Nanobody substitutions at a SecDF P1 head subdomain

The target is a SecDF P1 head subdomain domain-containing protein from the Rhizobium/Agrobacterium group, and the sequence shown may be just one domain of it. The binder is a 122-residue nanobody.

Target sequence: MFGETSQQGSVLVRLDRERAQAFAKFTRDHLQKPINILIDGEVSATRVIRDPVVSGSFPISGLASAKAADALSARLASGRSVLTVAPAD

Starting nanobody: QVQLVESGGGLVQPGGSLRLSCAASGFTISSSVMGWYRQAPGKQRELVARFTLGRPANYADSVKGRFTISGDNAKNTVYLQMNSLKPEDTAVYYCNAEVDEGGRPSLAPLYWGQGTQVTVSS

Folding the sequences together gives this model.
Amino acid sequence: MFGETSQQGSVLVRLDRERAQAFAKFTRDHLQKPINILIDGEVSATRVIRDPVVSGSFPISGLASAKAADALSARLASGRSVLTVAPAD
Amino acid sequence: QVQLVESGGGLVQPGGSLRLSCAASGFTISSSVMGWYRQAPGKQRELVARFTLGRPANYADSVKGRFTISGDNAKNTVYLQMNSLKPEDTAVYYCNAEVDEGGRPSLAPLYWGQGTQVTVSS
């Protein structure tokens, strides 16, 4: 019997207005290219841009657990951790 | 969590064949974009083959007619059949996935395997 080894672990990132506009332009300019999402300068996730993100929000999925997702969310909300986005090569 | 594990690499003589496997876990491959890439020493990683199961594959010109990407949804595994191998095919071969389980995300998660060495030498 196969079982799923990964359940869920995602954080919804909501950007303020200024950063949301910058991210919309960035995703438009890098369509079909990979980008890295970095937490405190370390790559946390890599994504391929399929469509511009104009809503100002996006998920970070694939975290080890719901607890890991909650911990990351708390660190980002408090400002203890910094999220950045950069082209991946 | 998502994992991609390549296997099947090795040493083979020119003209020989190898079949690489990429076993996926943590997602289903059926609607994801699956690919094989390779990187020779001192060179940039390059696309070899890329497809979604059941749809036509894209191949690098250098491998067309010799390599075939395929998948087995029941085993959640992607393959690269490599025929008529040449010394120029020597590289580390990587499997990757642009994960989409039907949601068509604007930012598709991208994962890479660890790579498997293919050496074509007499």
């Amino acid at each position: 019997m196969f079982g799923e080894t990964s359940q869920q672990g995602s954080v919804l990132v909501r950007l303020d207005r200024e950063r949301a506009q910058a991210f919309a332009k960035f995703t438009r300019d890098h369509l079909q290219k990979p980008i890295n999402i970095l937490i405190d300068g370390e790559v946390s996730a890599t994504r391929v841009i399929r469509d511009p993100v104009v809503s100002g929000s996006f998920p970070i999925s694939g975290l080890a657990s719901a607890k890991a997702a909650d911990a990351l969310s708390a660190r980002l909300a408090s400002g203890r951790s910094v999220l950045t986005v950069a082209p991946a090569d | 969590q998502v994992q991609l594990v390549e296997s099947g690499g090795g040493l083979v003589q020119p003209g020989g064949s190898l079949r690489l496997s990429c076993a996926a876990s943590g997602f289903t491959i059926s609607s994801s974009v699956m690919g094989w890439y390779r990187q020779a020493p001192g060179k940039q990683r390059e696309l070899v083959a890329r497809f979604t199961l059941g749809r036509p594959a894209n191949y690098a010109d250098s491998v067309k007619g010799r390599f075939t990407i395929s998948g087995d949804n029941a085993k959640n595994t992607v393959y690269l059949q490599m025929n008529s191998l040449k010394p120029e095919d020597t590289a580390v071969y990587y499997c990757n996935a642009e994960v989409d389980e039907g949601g068509r995300p604007s930012l598709a998660p991208l994962y890479w395997g660890q790579g498997t060495q293919v050496t074509v030498s007499s």

The target's site includes the strand from Thr46 to Ile49, the loop from Arg50 to Val53, and neighbouring strand residues such as Pro34, Phe58 and Pro59. The nanobody meets it mainly through CDR3, where all substitutions lie unless noted. Numbering runs sequentially along each chain, without an antibody scheme.

All structures and binding outcomes here are computer predictions, not measurements. Each mutant is compared with the parent sequence, meaning the best design so far.

Q: Binder Ser106 makes backbone hydrogen bonds with target Arg50 and Asp51. Binder Ala108 and Leu110 do likewise with target Val48 and Thr46, respectively. What do S106H, A108I and L110F do together?

A: Computed binding goes up, and this mutant becomes the parent sequence. The backbone bonds persist. On the target, His106 adds a hydrogen bond to the Pro52 backbone and contact with Val53, Ile108 packs against Val48, and Phe110 extends to Pro34 and Arg47. Binder Glu98 loses its salt bridge to target Arg50. Larger side chains probably cover more surface while preserving the strand pairing, though their separate contributions are unknown.

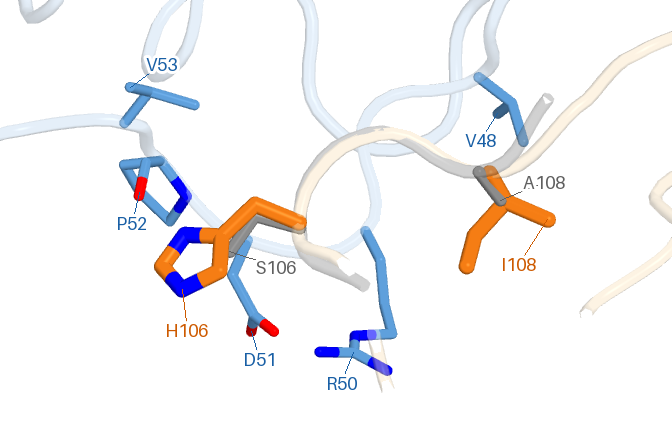
S106H and A108I near target Val48 and Arg50 to Val53, with old side chains gray, new ones orange and target residues blue. The close-ups each come from a single predicted structure, whose polar contacts are dashed; the text follows the consensus of the predictions, so the two can differ.

Q: Binder Ile108 rests against target Val48 and Arg50, and binder Pro109 against target Arg47. How does a mutant with I108A and P109E fare?

A: It is predicted to be strongly deleterious, and the model finds no reliable binding arrangement. Alanine offers less packing, and replacing proline may loosen the loop. Glutamate could in principle pair with target Arg47, but that possibility does not rescue this mutant.

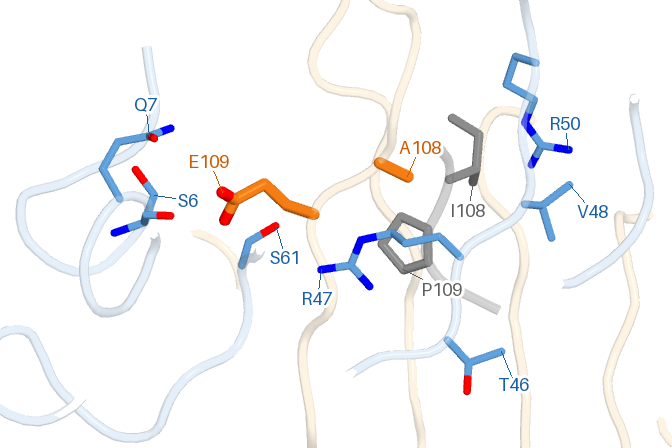
I108A and P109E with target Thr46, Arg47, Val48 and Arg50.

Q: Binder Asp100 forms a salt bridge with target Arg50. Binder Leu107 sits among target Arg47, Ile49, Val53 and Phe58, while binder Phe110 covers Pro34 and Thr46 to Val48. What follows from D100N, L107K and F110R?

A: Computed binding falls sharply, with no dependable complex. A likely reason is that two hydrophobic side chains become positive charges near target Arg47, while the salt bridge loses its acid.

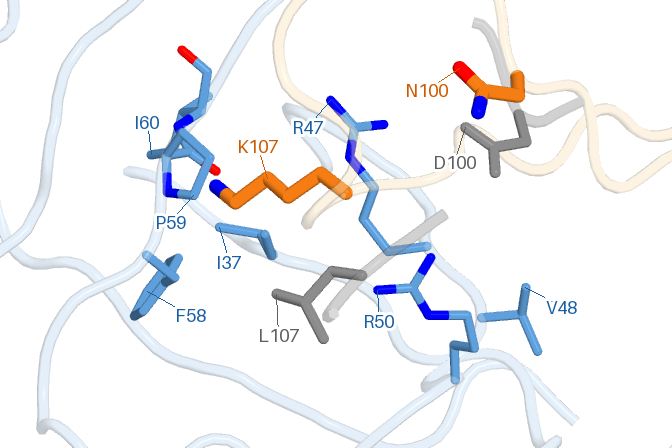
L107K and D100N overlaid on the parent's pose, with target Arg47, Arg50 and Phe58.

Q: Binder Arg104 and Pro105 each make a backbone hydrogen bond to target Arg50, and Arg104 also lies against it despite their like charges. What is the effect of R104Q with P105E?

A: The pair is predicted to be deleterious. Gln104 makes no lasting target contact, Glu105 only grazes target Arg50, and binder His106 loses its bond to target Pro52. Binder Arg50 gains a hydrogen bond to target Gln32. The lost contacts apparently outweigh both that gain and any relief of charge repulsion.

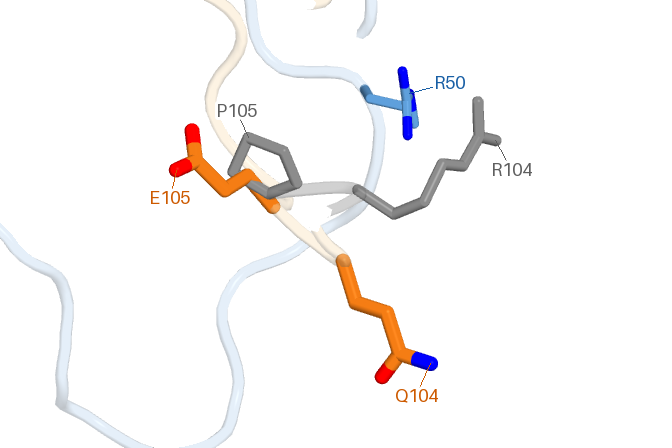
R104Q and P105E with target Arg50.

Q: Binder Glu98 touches target Val48, and binder Leu107 occupies the largely hydrophobic patch around target Ile49 and Phe58. What happens with E98M and L107W?

A: Computed binding drops steeply, and the nanobody cannot be placed with confidence. Tryptophan may be too bulky for leucine's space, although removing an acid near target Arg50 could also matter.

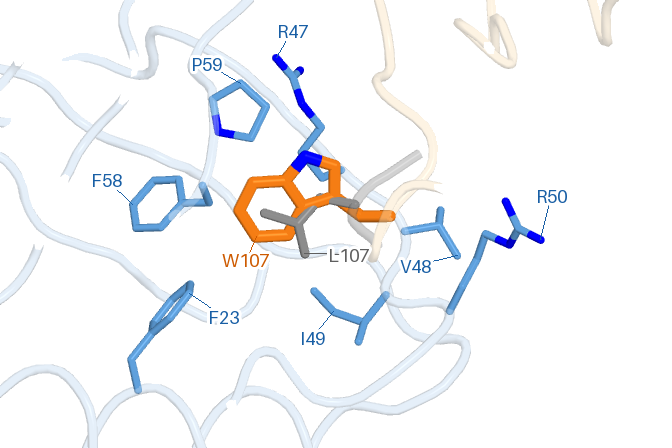
L107W with target Phe23, Arg47, Ile49 and Phe58.

Q: Binder Arg104 contacts target Arg50, binder His106 bonds along target Arg50 to Pro52, and binder Pro109 leans on target Arg47. What comes of R104H, H106N and P109D?

A: The combination is predicted to be highly deleterious, leaving the binding geometry uncertain. Asparagine may not reproduce histidine's contacts, and losing proline may relax the paired strand, but no single cause can be identified.

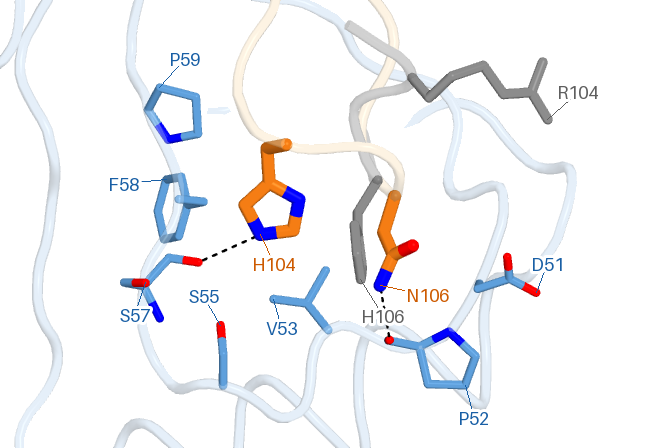
H106N and R104H with target Asp51, Pro52, Val53 and Phe58.

Q: Binder His106 packs against target Asp51 and Val53, and binder Ile108 against target Val48 and Arg50. How does binding respond to H106G and I108A?

A: Computed binding goes far down, and no trustworthy complex emerges. Both residues keep the backbone groups needed for strand pairing, so the result suggests that side-chain packing or backbone stiffness matters as well.

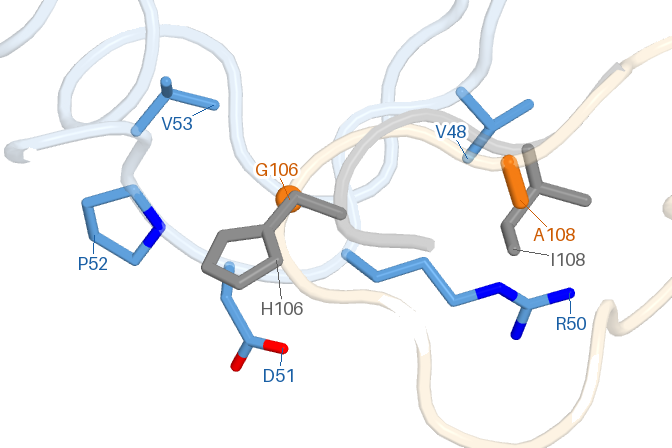
H106G and I108A with target Val48 and Arg50 to Val53.

Q: Binder Arg50, in CDR2, just brushes target Gln32. Binder Pro109 contacts target Arg47, and binder Phe110 spans target Pro34 and Thr46 to Val48. What do R50T, P109Q and F110V do?

A: They are predicted to be very deleterious, with no credible docking. Valine is hydrophobic but has much less reach than phenylalanine, and glutamine lacks proline's rigidity. Either could contribute, as could the CDR2 change.

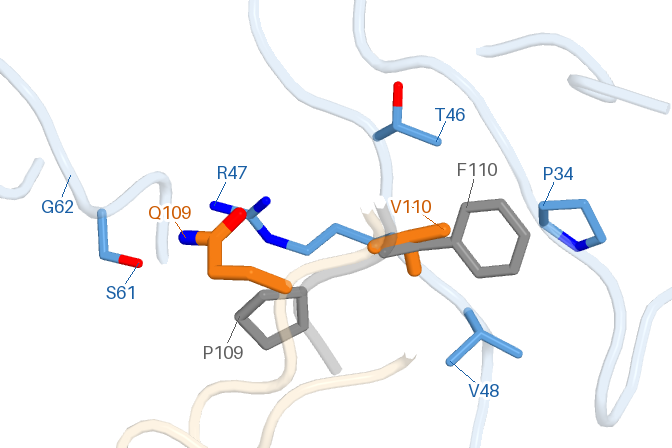
F110V and P109Q overlaid on the parent's pose, with target Pro34 and Thr46 to Val48.

Q: Binder Pro105 makes a backbone hydrogen bond to target Arg50, and binder Leu107 nestles by target Ile49, Val53 and Phe58. What is the result of P105F and L107I?

A: Computed binding declines greatly, and the model settles on no convincing interface. Isoleucine matches leucine in size but branches closer to the backbone, which may spoil the fit. Exchanging proline for a bulky ring could also disturb the loop.

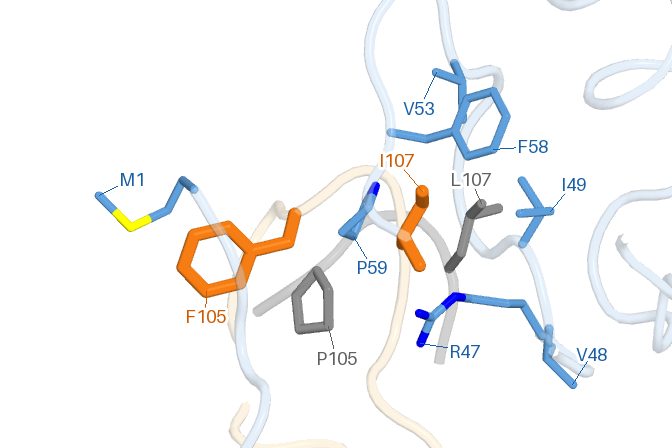
L107I and P105F with target Arg47, Ile49, Val53 and Phe58.

Q: Binder Arg50 in CDR2 has only a glancing contact with target Gln32, while binder Ile108 pairs with and packs against target Val48. How do R50P and I108E fare?

A: This mutant is predicted to be severely deleterious, and its position on the target is unresolved. Glutamate puts a charge against hydrophobic Val48, and proline may distort the nanobody strand leading into CDR2.

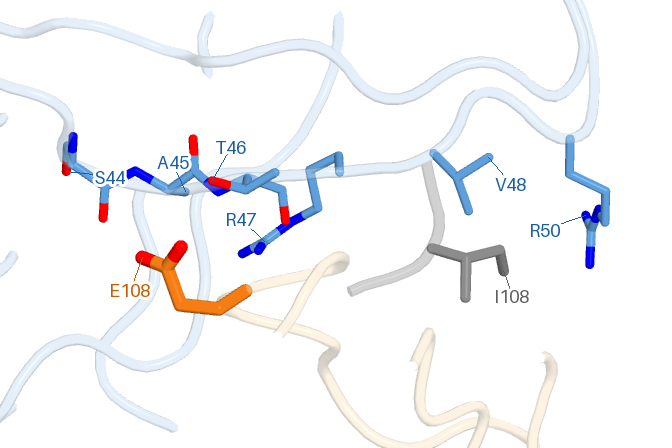
I108E overlaid on the parent's pose, with target Thr46 to Val48 and Arg50.

Q: The side chain of binder His106 sits by target Asp51 to Val53, and binder Leu107 contacts target Arg47, Ile49, Val53 and Phe58. What do H106F and L107S change?

A: Computed binding is much lower, without a reliable bound structure. Serine is probably too small and polar for the hydrophobic patch, and phenylalanine's ring cannot donate a hydrogen bond as histidine's can.

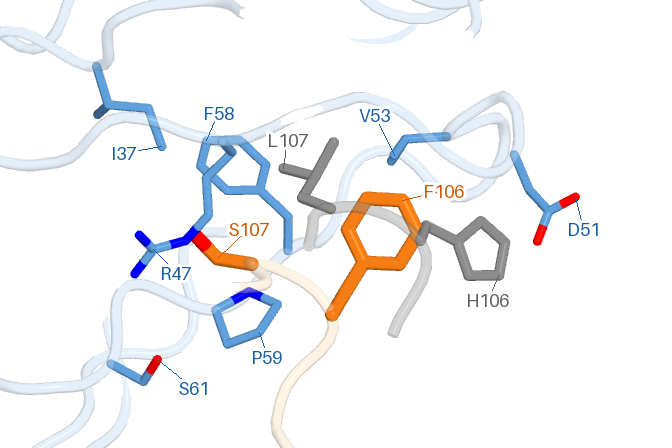
H106F and L107S overlaid on the parent's pose, with target Arg47, Asp51, Val53 and Phe58.

Q: With binder Pro105 bonded to target Arg50 and binder Leu107 against target Ile49 and Phe58, what do P105G and L107I produce?

A: The prediction is again strongly deleterious, with no well-defined complex. L107I has now fared badly beside both a large and a tiny residue at 105. That casts suspicion on isoleucine, though both mutants also remove the proline.

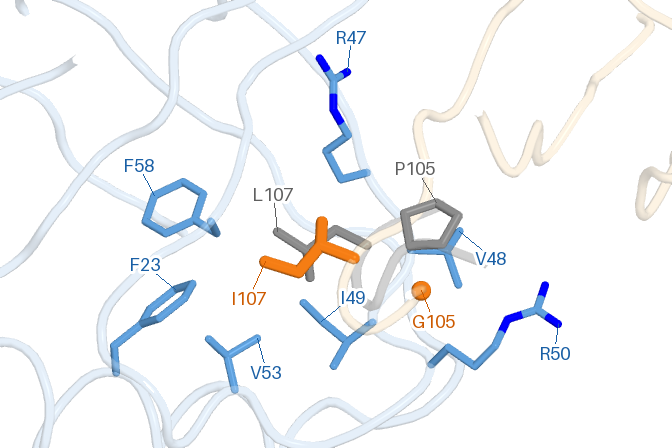
L107I and P105G with target Arg47, Ile49, Val53 and Phe58.

Q: Binder Asp100 pairs with the charge of target Arg50, and binder Phe110 lies over target Pro34 and Val48. What is expected from D100I and F110D?

A: Computed binding goes down heavily, and the model cannot dock the mutant reliably. The chemistry seems mismatched at both positions, with a hydrocarbon facing arginine and an acid facing nonpolar surface.

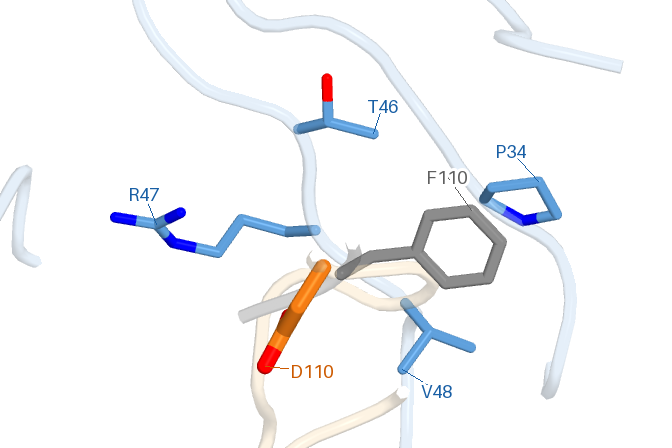
F110D overlaid on the parent's pose, with target Pro34 and Thr46 to Val48.

Q: Binder Arg104 lies against the like-charged target Arg50, and binder His106 hydrogen-bonds to the backbone of target Pro52. What happens with R104Y and H106E?

A: The pair is predicted to be beneficial and becomes the new parent sequence. Tyr104 packs on target Phe58 and Pro59 and hydrogen-bonds to the Ser57 backbone. Glu106 keeps the backbone pairing but loses target Pro52 and Val53. Binder Glu98 regains its salt bridge to target Arg50, while binder Pro105 loses its bond there and binder Arg50 comes near that like charge. The new aromatic packing plausibly drives the gain, although tyrosine is not tested alone.

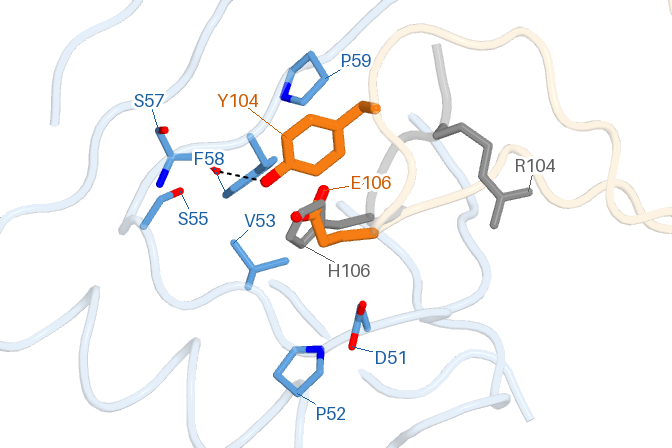
H106E and R104Y with target Asp51 to Val53 and Ser57 to Pro59.

Q: Binder Pro105 now scarcely meets target Arg50, and binder Glu106 packs against target Asp51. What do P105R and E106H do?

A: Computed binding goes up, and both substitutions are carried into the parent sequence. His106 restores the bond to target Pro52, and binder Tyr104 gains contact with target Val53 while giving up its Ser57 bond. The restored bond and the removal of an acid beside target Asp51 probably help. Arg105 hardly contacts the target, so its role is unexplained.

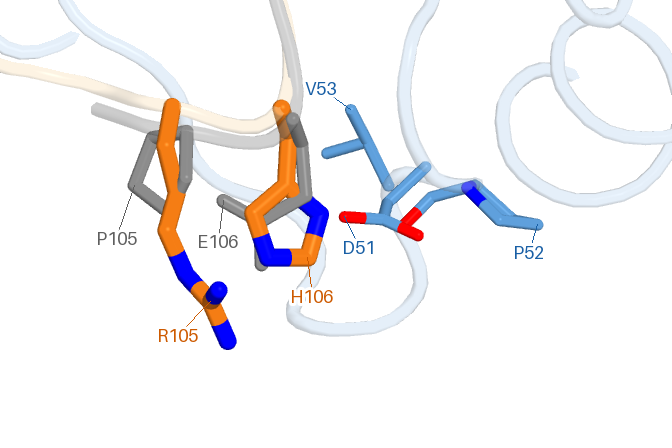
E106H and P105R with target Asp51, Pro52 and Val53.

Q: In this parent sequence, binder Glu98 touches target Val48 and forms a salt bridge with target Arg50, and binder Leu107 still contacts target Arg47, Ile49, Val53 and Phe58. How do E98M and L107W fare here?

A: They are predicted to be strongly deleterious, so the parent sequence stands. Trp107 reaches target Phe23 and Ile37 but leaves Val53, and binder Ile108 no longer packs on target Val48. Met98 cannot form the salt bridge, though binder Asp100 takes it over and binder Tyr104 and Arg105 gain hydrogen bonds. The large ring may shift the loop out of its best fit, but the two substitutions cannot be separated.

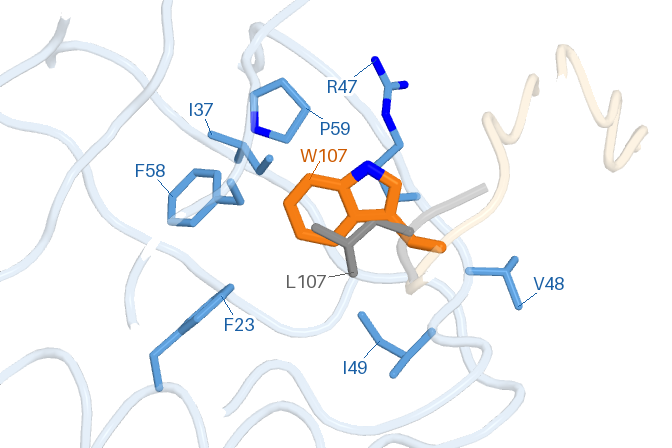
L107W with target Phe23, Ile37, Arg47, Ile49 and Phe58.

The best design overall carries R104Y, P105R, S106H, A108I and L110F. Its computed binding is far better than that of the starting nanobody, and its interface is modelled with confidence.

Final nanobody: QVQLVESGGGLVQPGGSLRLSCAASGFTISSSVMGWYRQAPGKQRELVARFTLGRPANYADSVKGRFTISGDNAKNTVYLQMNSLKPEDTAVYYCNAEVDEGGYRHLIPFYWGQGTQVTVSS

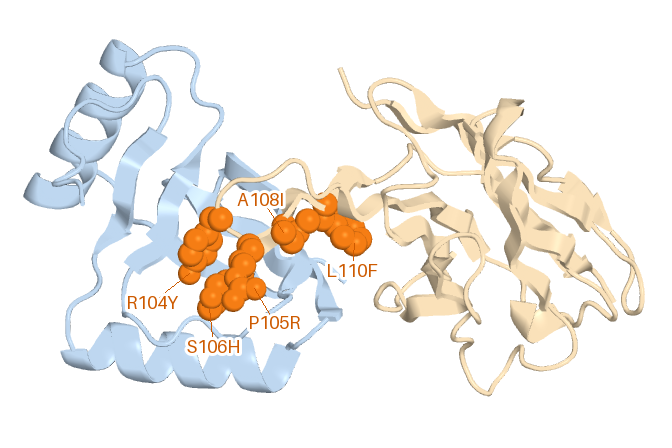
The final complex, with the target pale blue, the binder pale orange and side chains that differ from the start as orange spheres.

The predictions favor a CDR3 that pairs like a strand with the target, with binder positions 106, 108 and 110 making backbone bonds to target Arg50 and Asp51, Val48, and Thr46, respectively. The preferred side chains are histidine at 106 to reach target Pro52, isoleucine at 108 over Val48, and phenylalanine at 110 across Pro34 to Val48. Leucine at 107 suits the patch around target Ile49, Val53 and Phe58, and tyrosine at 104 extends the packing to Pro59. An acid at 98 or 100 complements target Arg50, while binder framework residues Tyr37 and Trp112 add contact with target Pro34, and Arg45 with target Asp89.

The predictions argue against replacing binder Leu107 or Pro109, shrinking 108 or 110, and placing charges at 107, 108 or 110. Because every mutant combines substitutions, these preferences are inferences about individual positions.